Reshaping a minibinder against a PA2169 family four-helix-bundle protein

The surface covered by the binder is a mostly helical face of a PA2169 family four-helix-bundle protein from a Hyphomonadaceae bacterium. Leucine, valine and phenylalanine side chains form a nonpolar strip along one helix, while neighboring helices bring charged residues to the site. The binder, 70 residues long, lays two helices across this face.

Target sequence, possibly one domain of the protein: MQASRDDIEALNDITKILIDGSALYQKAGELADDANASTAIADVTSERRALCSEFQNQVRTLGGDPADDGTVLGASHKGFMSLRSLVDNDTKTAVSEVERGEDYLRDEIKKRLEDKTLSPQVQAFLNDALSRIRSGHDRISALKRQYN

Starting binder sequence: QIRLLILAIAFYEYLQEQVNVYEYLIRRDDDDDDDDDDDRDFRGSQLDYLKDLANDSRDFIDKVIKKLNQ

A model of the two together, with the target as the first chain:
């Protein structure tokens, strides 16, 4: 198996998570009724969509076919958040589920960085993505603490 | 509300079906040793996440039942 195939697969796995997250976070922003929370979620949504496009472009640069569809997990998570918001506080639910999504995204990138079969180019790309995710994740975690 | 309880149960059943599908796919892929370890790891992490959602959905059913009994 070629090294570039492992690179493309790792990037596309994360791309699918970014597609899932973008849809979840957009819905979360619509559910949040607090202006500060809604704005913070919208900013993270925009950042994750931009990041998704960058992942897709990197796949193209490596000669792969970029993922352009999400997963059953993403649809299921979005459905659960919508169901939970029928009983629980909308803003608290929205922030909590965005943080869960950000935790998953971070952890899946970290797992792939531990894989020694990835090229130095993709390792650098994933490390840059981690630093960008950290800032948004910290903002969401701070918001979640406000609603506890 | 009994309609909310019906919806919560239906959603939990949907999640359990997705868990079953992922478990089947992982077992099928384990029988094919040509597969990339990253593919198995990704499906496995998604299965773990689906199981967490299913557990939370079960807890949500309990919450709805408590509200109906109040």

All structures and binding outcomes here are computational estimates, and none has been measured. Each variant is made from the current lead, the best design up to that point, and compared with it. Mutations are always in the binder.

The first variant changes Leu50 to Phe in the second helix. Its predicted binding is judged equivalent to that of the starting design, which remains the lead. Leucine packs on target Leu73, and the larger ring also reaches target Val72 and Ser76. However, binder Gln18 and Tyr22 lose their hold on Val72, so the ring may simply trade one set of contacts for another.

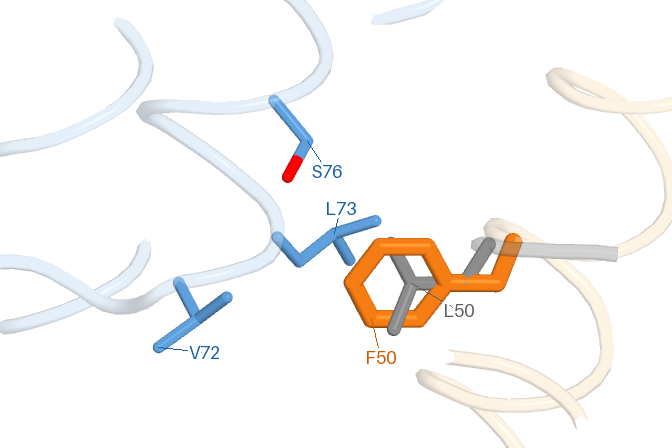
Leu50 to Phe beside target Val72, Leu73 and Ser76, with the old side chain in gray, the new one in orange and target residues in blue. Each close-up shows one of several predicted models, with close polar atoms joined by dashes; only those that persist from model to model count as bonds in the text.

With Asp34 to Phe and Asp39 to Ser together, predicted binding moves downward, and neither is kept. Loop position 34 has no steady target contact in either form. Ser39, early in the second helix, retains a backbone hydrogen bond to target Glu9, adds another bond to it, and removes a negative charge near target Glu9 and Asp13. This looks favorable locally, but binder Ser45 and Gln46 lose hydrogen bonds to target Tyr104 and Thr71. The cost cannot be assigned to either mutation alone.

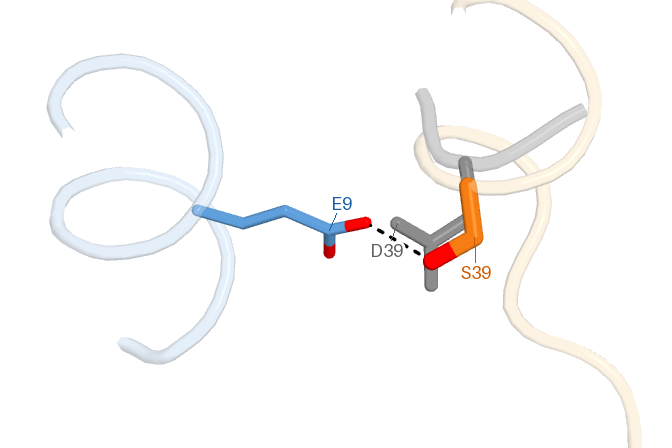
Asp39 to Ser beside target Glu9.

Once Tyr49 to Phe and Ser57 to Thr are in the second helix, affinity is expected to be higher, and this variant becomes the current lead. Phe49 gives up the tyrosine's hydrogen bond to target His77 but still packs against target Leu73, His77, Arg100 and Tyr104, suggesting that the ring matters more than the hydroxyl. Ser57 rested on target Phe80, whereas Thr57 only grazes Phe80 and Leu83. Binder Ala8 also comes to rest on target Leu83. A subtle adjustment of fit may be responsible, and the credit belongs to the pair.

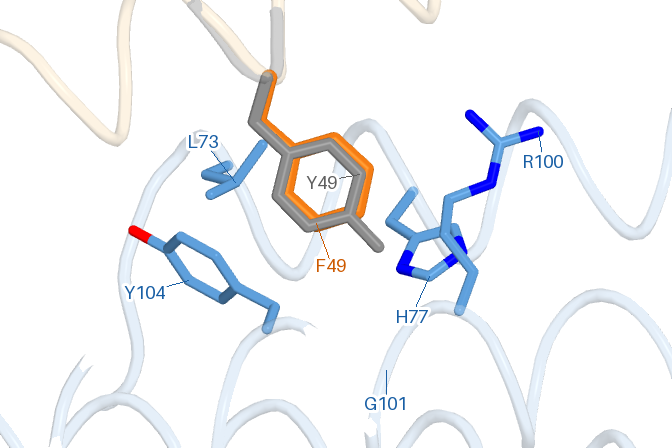
Tyr49 to Phe among target Leu73, His77, Arg100 and Tyr104.

Changing Asp38 to Tyr, near the start of the second helix, seems to do nothing for predicted binding, and the lead stands. The aspartate lies near the like charges of target Asp6 and Glu9. Tyrosine removes that opposition but only brushes target Asp115 and Thr117. Repulsion at such an edge may already be softened by water.

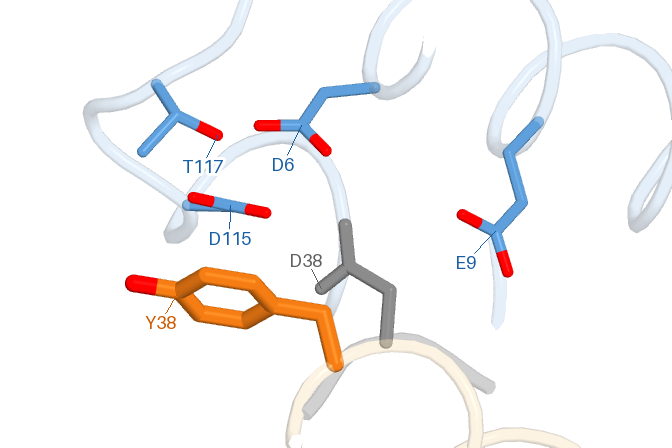
Asp38 to Tyr with target Asp6, Glu9, Asp115 and Thr117.

The variant combining Asp38 to Tyr with Asn55 to Ser is predicted to bind about as well as the lead, and is set aside. Here Tyr38 finds no steady partner, and position 55, further along the helix, has none before or after. Binder Gln46 regains packing on target Thr71, to no evident benefit.

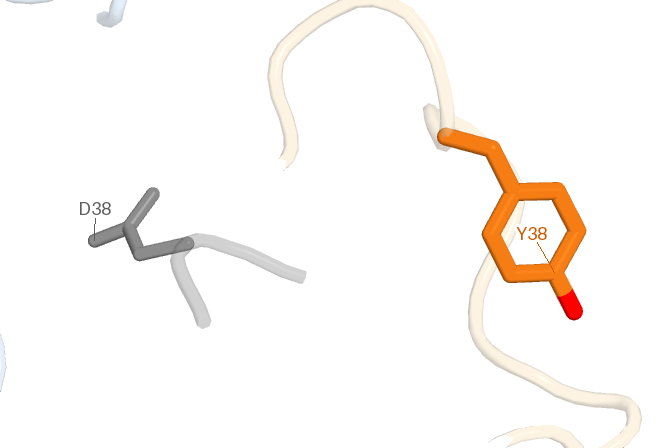
Asp38 to Tyr, with the old binder laid onto the new pose and no target residue close enough to draw.

When Val21 to Lys, in the first helix, is compared with the lead, computed binding is equivalent, so valine stays. Neither side chain touches the target consistently, which probably leaves the new positive charge with nothing to act on.

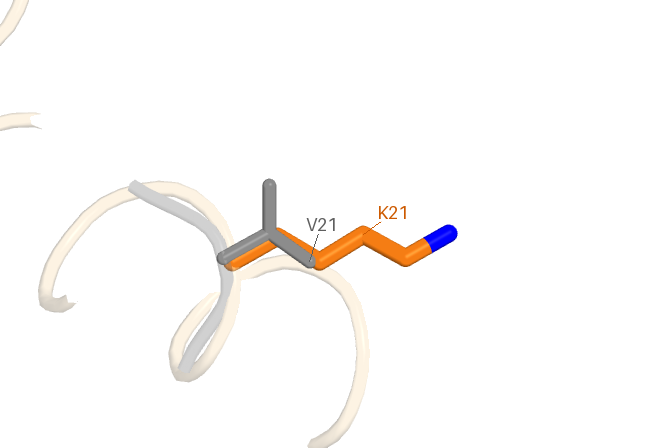
Val21 to Lys, with no target residue near enough to be shown.

For Asp39 to Thr with Phe42 to His, the predicted direction is downward, and both are dropped. Thr39 sheds the charge near target Glu9 and scarcely reaches that residue. Phe42, in the second helix, packs on target Asp13 and Ile17. Histidine instead hydrogen-bonds to target Asp13 and Arg112 and leans on Arg112, leaving Ile17. Exposed hydrogen bonds compete with water and may be poor payment for lost nonpolar packing. Position 39 could also contribute, since it changed in the unfavorable Ser39 variant too.

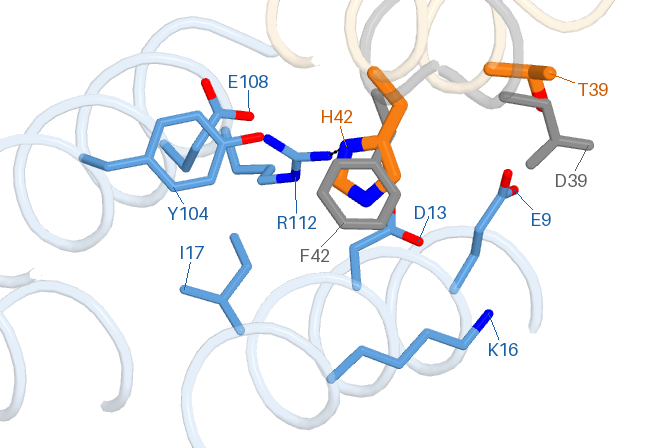
Phe42 to His and Asp39 to Thr near target Glu9, Asp13, Ile17 and Arg112.

With Leu53 changed to Lys, expected affinity is far lower, and the mutation is rejected. Leu53 sits midway along the second helix, against target Ser76, His77 and Phe80. The lysine variant cannot be placed reliably on the target, so its contacts are unknown. A likely explanation is that a charge must give up its surrounding water to enter a site suited to hydrocarbon.

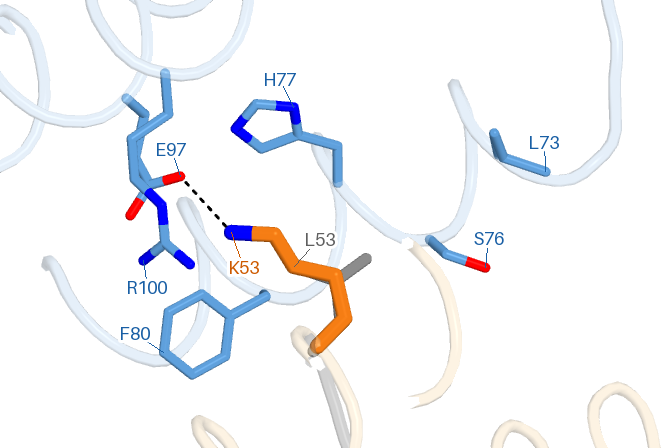
Leu53 to Lys with target Ser76, His77 and Phe80 among the surrounding residues.

The second-helix pair Ser45 to Gly and Lys66 to Arg appears to leave predicted binding where it was, and is not adopted. Glycine cannot make the serine's hydrogen bonds to target Tyr104 and Glu108, and position 66 has no steady partner either way. Binder Gln46 gains a backbone hydrogen bond with Tyr104 and packing on target Thr71, which may compensate. The serine's bonds thus look replaceable.

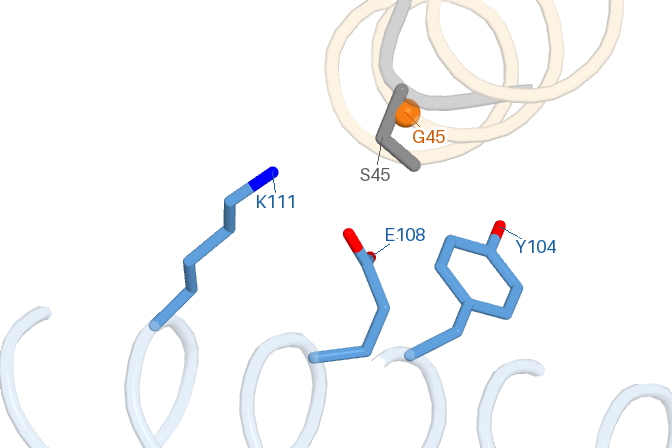
Ser45 to Gly beside target Tyr104, Glu108 and Lys111.

The variant carrying Asp39 to Glu and Leu50 to Glu is predicted to bind far worse, and the lead is retained. Glu39 moves out of steady contact with the target. Glu50 still lies on target Leu73, now pressing a charged side chain against a nonpolar one. The first helix also shifts, with binder Ala8 and Phe11 leaving target Leu83. Since position 50 accepts both leucine and phenylalanine, charge there is a plausible cause, though it is not tested alone.

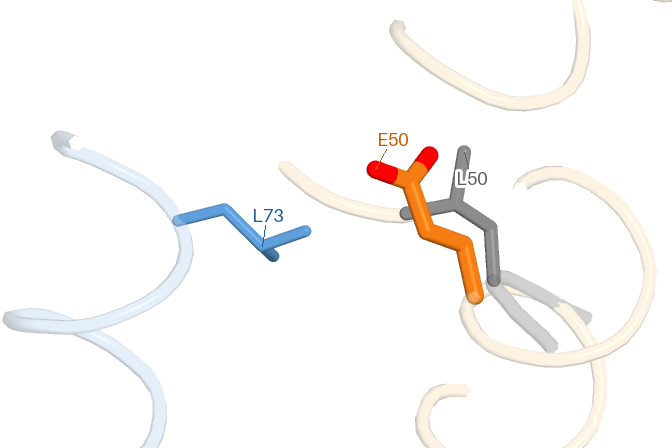
Leu50 to Glu beside target Leu73, with the old binder laid onto the new pose.

Leu4 to Arg and Phe11 to Val, both in the first helix, give a variant whose modelled binding is judged far worse, and neither is carried forward. Arg4 still packs on target Leu86, as leucine did. Phe11 spans target Gly79, Phe80 and Leu83, but valine reaches only Leu83, and binder Tyr14 loses its hydrogen bond to target Ser76. Glycine leaves room on a helix surface that a large ring can fill, so the missing ring probably matters, although the arginine may share the cost.

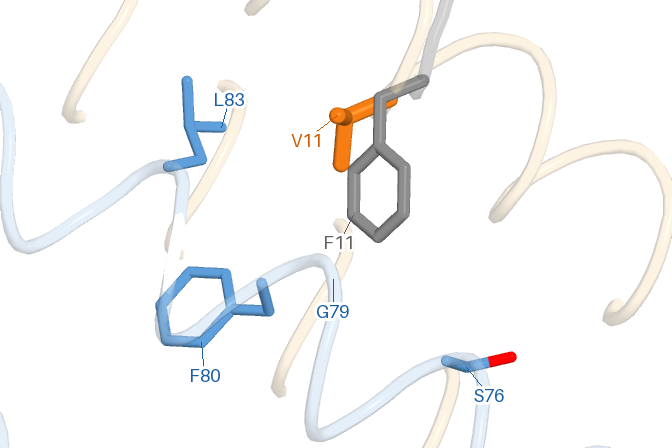
Phe11 to Val facing target Ser76, Gly79, Phe80 and Leu83.

For Phe60 to Leu, late in the second helix, predicted binding moves upward, and this variant becomes the current lead. Phenylalanine packs on target Leu83, Arg84 and Val87. Leucine keeps all of these and adds target Phe80, while binder Lys63 settles back onto Val87. The smaller, branched side chain apparently fits this patch more closely than a flat ring. Because the mutation stands alone, the gain can be credited to it.

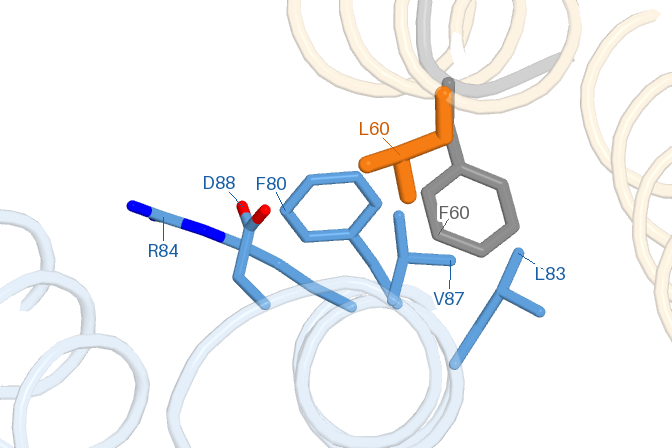
Phe60 to Leu among target Phe80, Leu83, Arg84 and Val87.

Once Val64 to Ile and Lys67 to Arg are introduced near the end of the second helix, expected affinity is unchanged, as is the lead. Both original residues only skim target Val87. The longer Ile64 packs against it, and Arg67 hydrogen-bonds to its backbone. These contacts lie at the rim of the site, where they may add little.

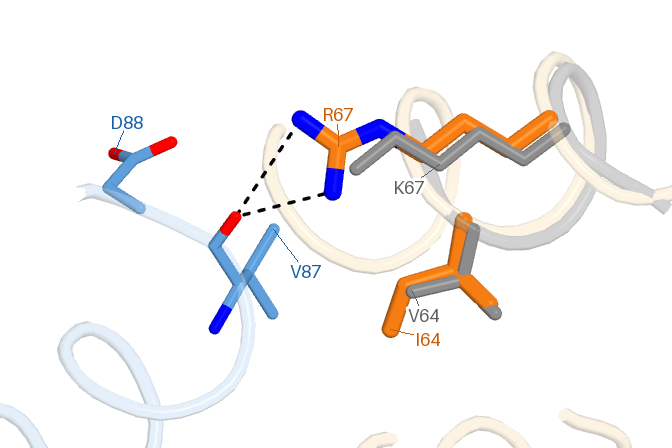
Lys67 to Arg and Val64 to Ile near target Val87 and Asp88.

Pairing Leu25 to Ile with Lys67 to Arg seems to make no difference to predicted binding, and the pair is not kept. Position 25, in the first helix, has no regular target contact in either form. Arg67 again bonds to the backbone of target Val87, without apparent reward.

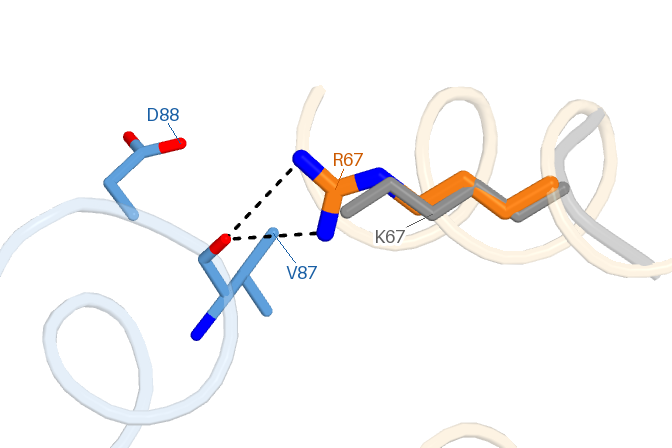
Lys67 to Arg beside target Val87 and Asp88.

With Val64 to Ile alone, the binder is predicted to hold the target about as well as before, so the lead stands. Isoleucine again turns a glancing touch on target Val87 into packing, and binder Lys67 bonds to that residue's backbone. Binder Leu4 loses its contact with Val87, perhaps offsetting the additions.

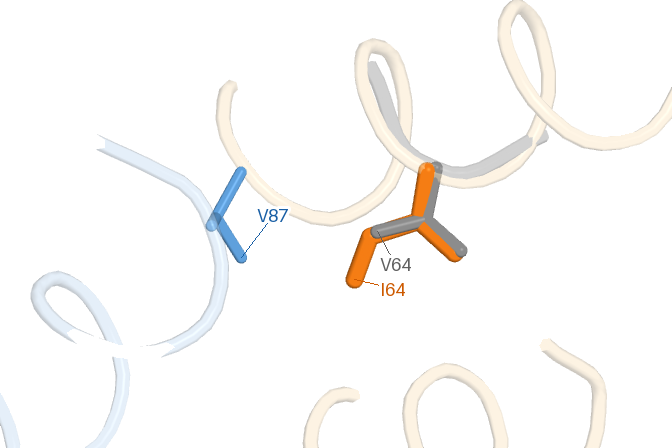
Val64 to Ile next to target Val87.

The variant with Leu7 to Trp and Thr57 to Leu is judged far worse in computed binding, and is discarded. In the lead, Leu7 of the first helix packs on target Leu83, and Thr57 lies just at the reach of target Phe80 and Leu83. No trustworthy arrangement of the new complex emerges. Both replacements add bulk around the same target leucine, so crowding is a reasonable inference, but either could be responsible.

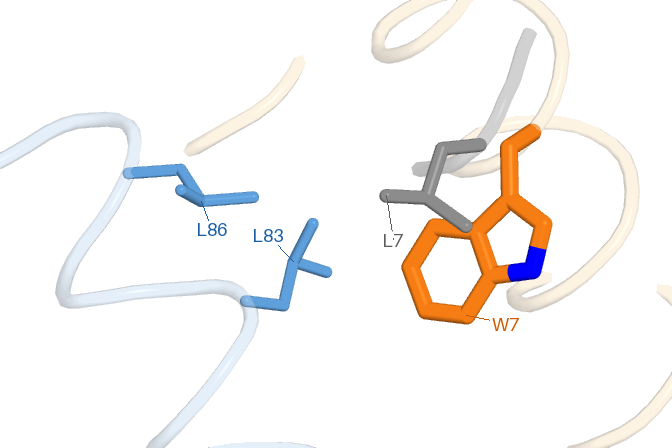
Leu7 to Trp near target Leu83 and Leu86, with the variant laid onto the earlier design's pose.

Ile6 to Arg with Lys67 to Arg moves predicted binding in neither direction, and the lead is unchanged. Binder position 6, in the first helix, has no steady target contact with either side chain. Arg67 once more reaches the backbone of target Val87, a recurring bond that appears to be worth little.

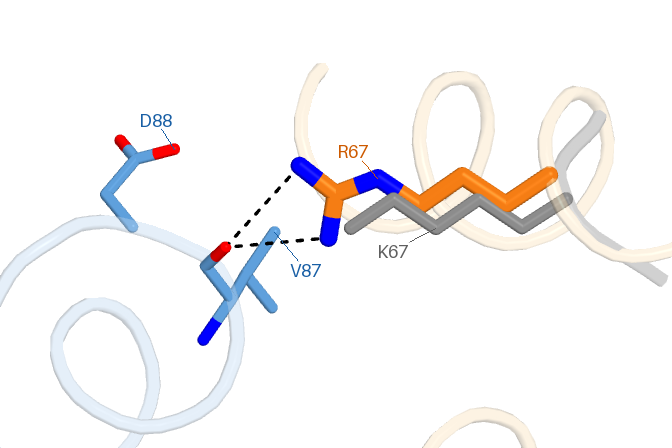
Lys67 to Arg with target Val87 and Asp88 alongside.

When Asp38 to Tyr is placed in the lead that carries Leu60, expected affinity stays the same, and the aspartate is retained. Tyrosine removes a negative charge near target Asp6 and Asp115 and this time packs on target Glu9. Its changing partners from one variant to another suggest that it has no well-defined seat.

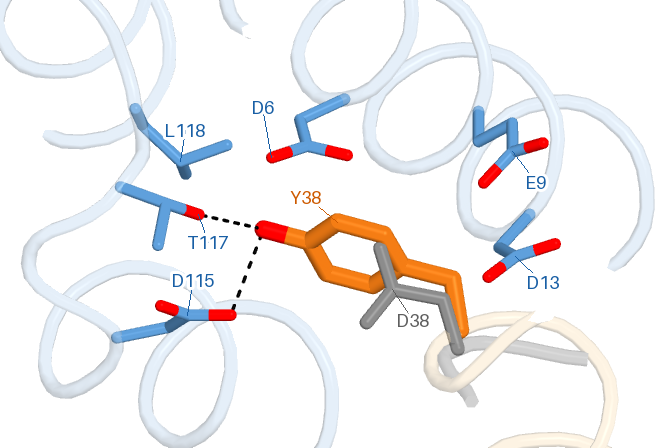
Asp38 to Tyr with target Asp6, Glu9, Asp13 and Asp115.

The best design overall carries Tyr49 to Phe, Ser57 to Thr and Phe60 to Leu. It is predicted to bind far better than the starting design, with a confidently modelled interface.

Final binder sequence: QIRLLILAIAFYEYLQEQVNVYEYLIRRDDDDDDDDDDDRDFRGSQLDFLKDLANDTRDLIDKVIKKLNQ

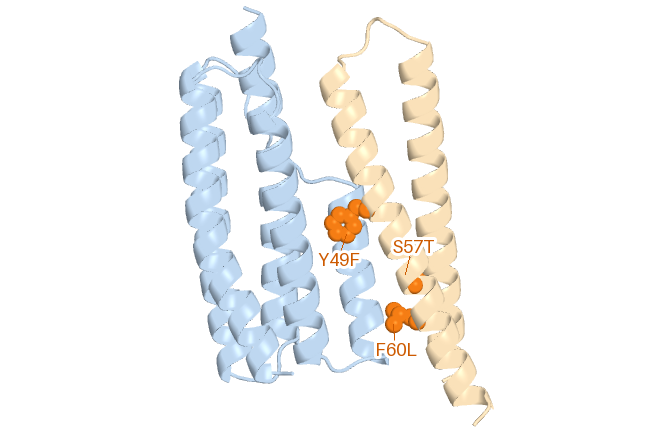
The final complex, with the target in pale blue, the binder in pale orange and side chains that differ from the start as orange spheres.

For this target, the predictions favor closely fitted nonpolar side chains along the strip from target Leu73 to Val87. The clearest preferences are leucine over lysine at binder position 53, against target Ser76, His77 and Phe80, and leucine over phenylalanine at position 60, against target Phe80, Leu83, Arg84 and Val87. Paired mutations support, less directly, binder Phe49 with a small Thr57, a large ring at 11 over target Gly79, phenylalanine at 42 on target Ile17, and leucines at 4 and 7. Position 50 accepts leucine or phenylalanine against target Leu73. Around this core, the model retains salt bridges from binder Asp56 to target Arg100 and from binder Lys63 to target Asp88.

The predictions argue against placing charge at binder position 53 and probably 50, shrinking 11, or enlarging 7 and 57 together. Every variant that alters Asp39 also fares worse, though always with a second mutation present. Removing the charge at 38 or adding rim contacts at 64 and 67 brings no predicted gain, so the fit of the nonpolar core appears to count for most.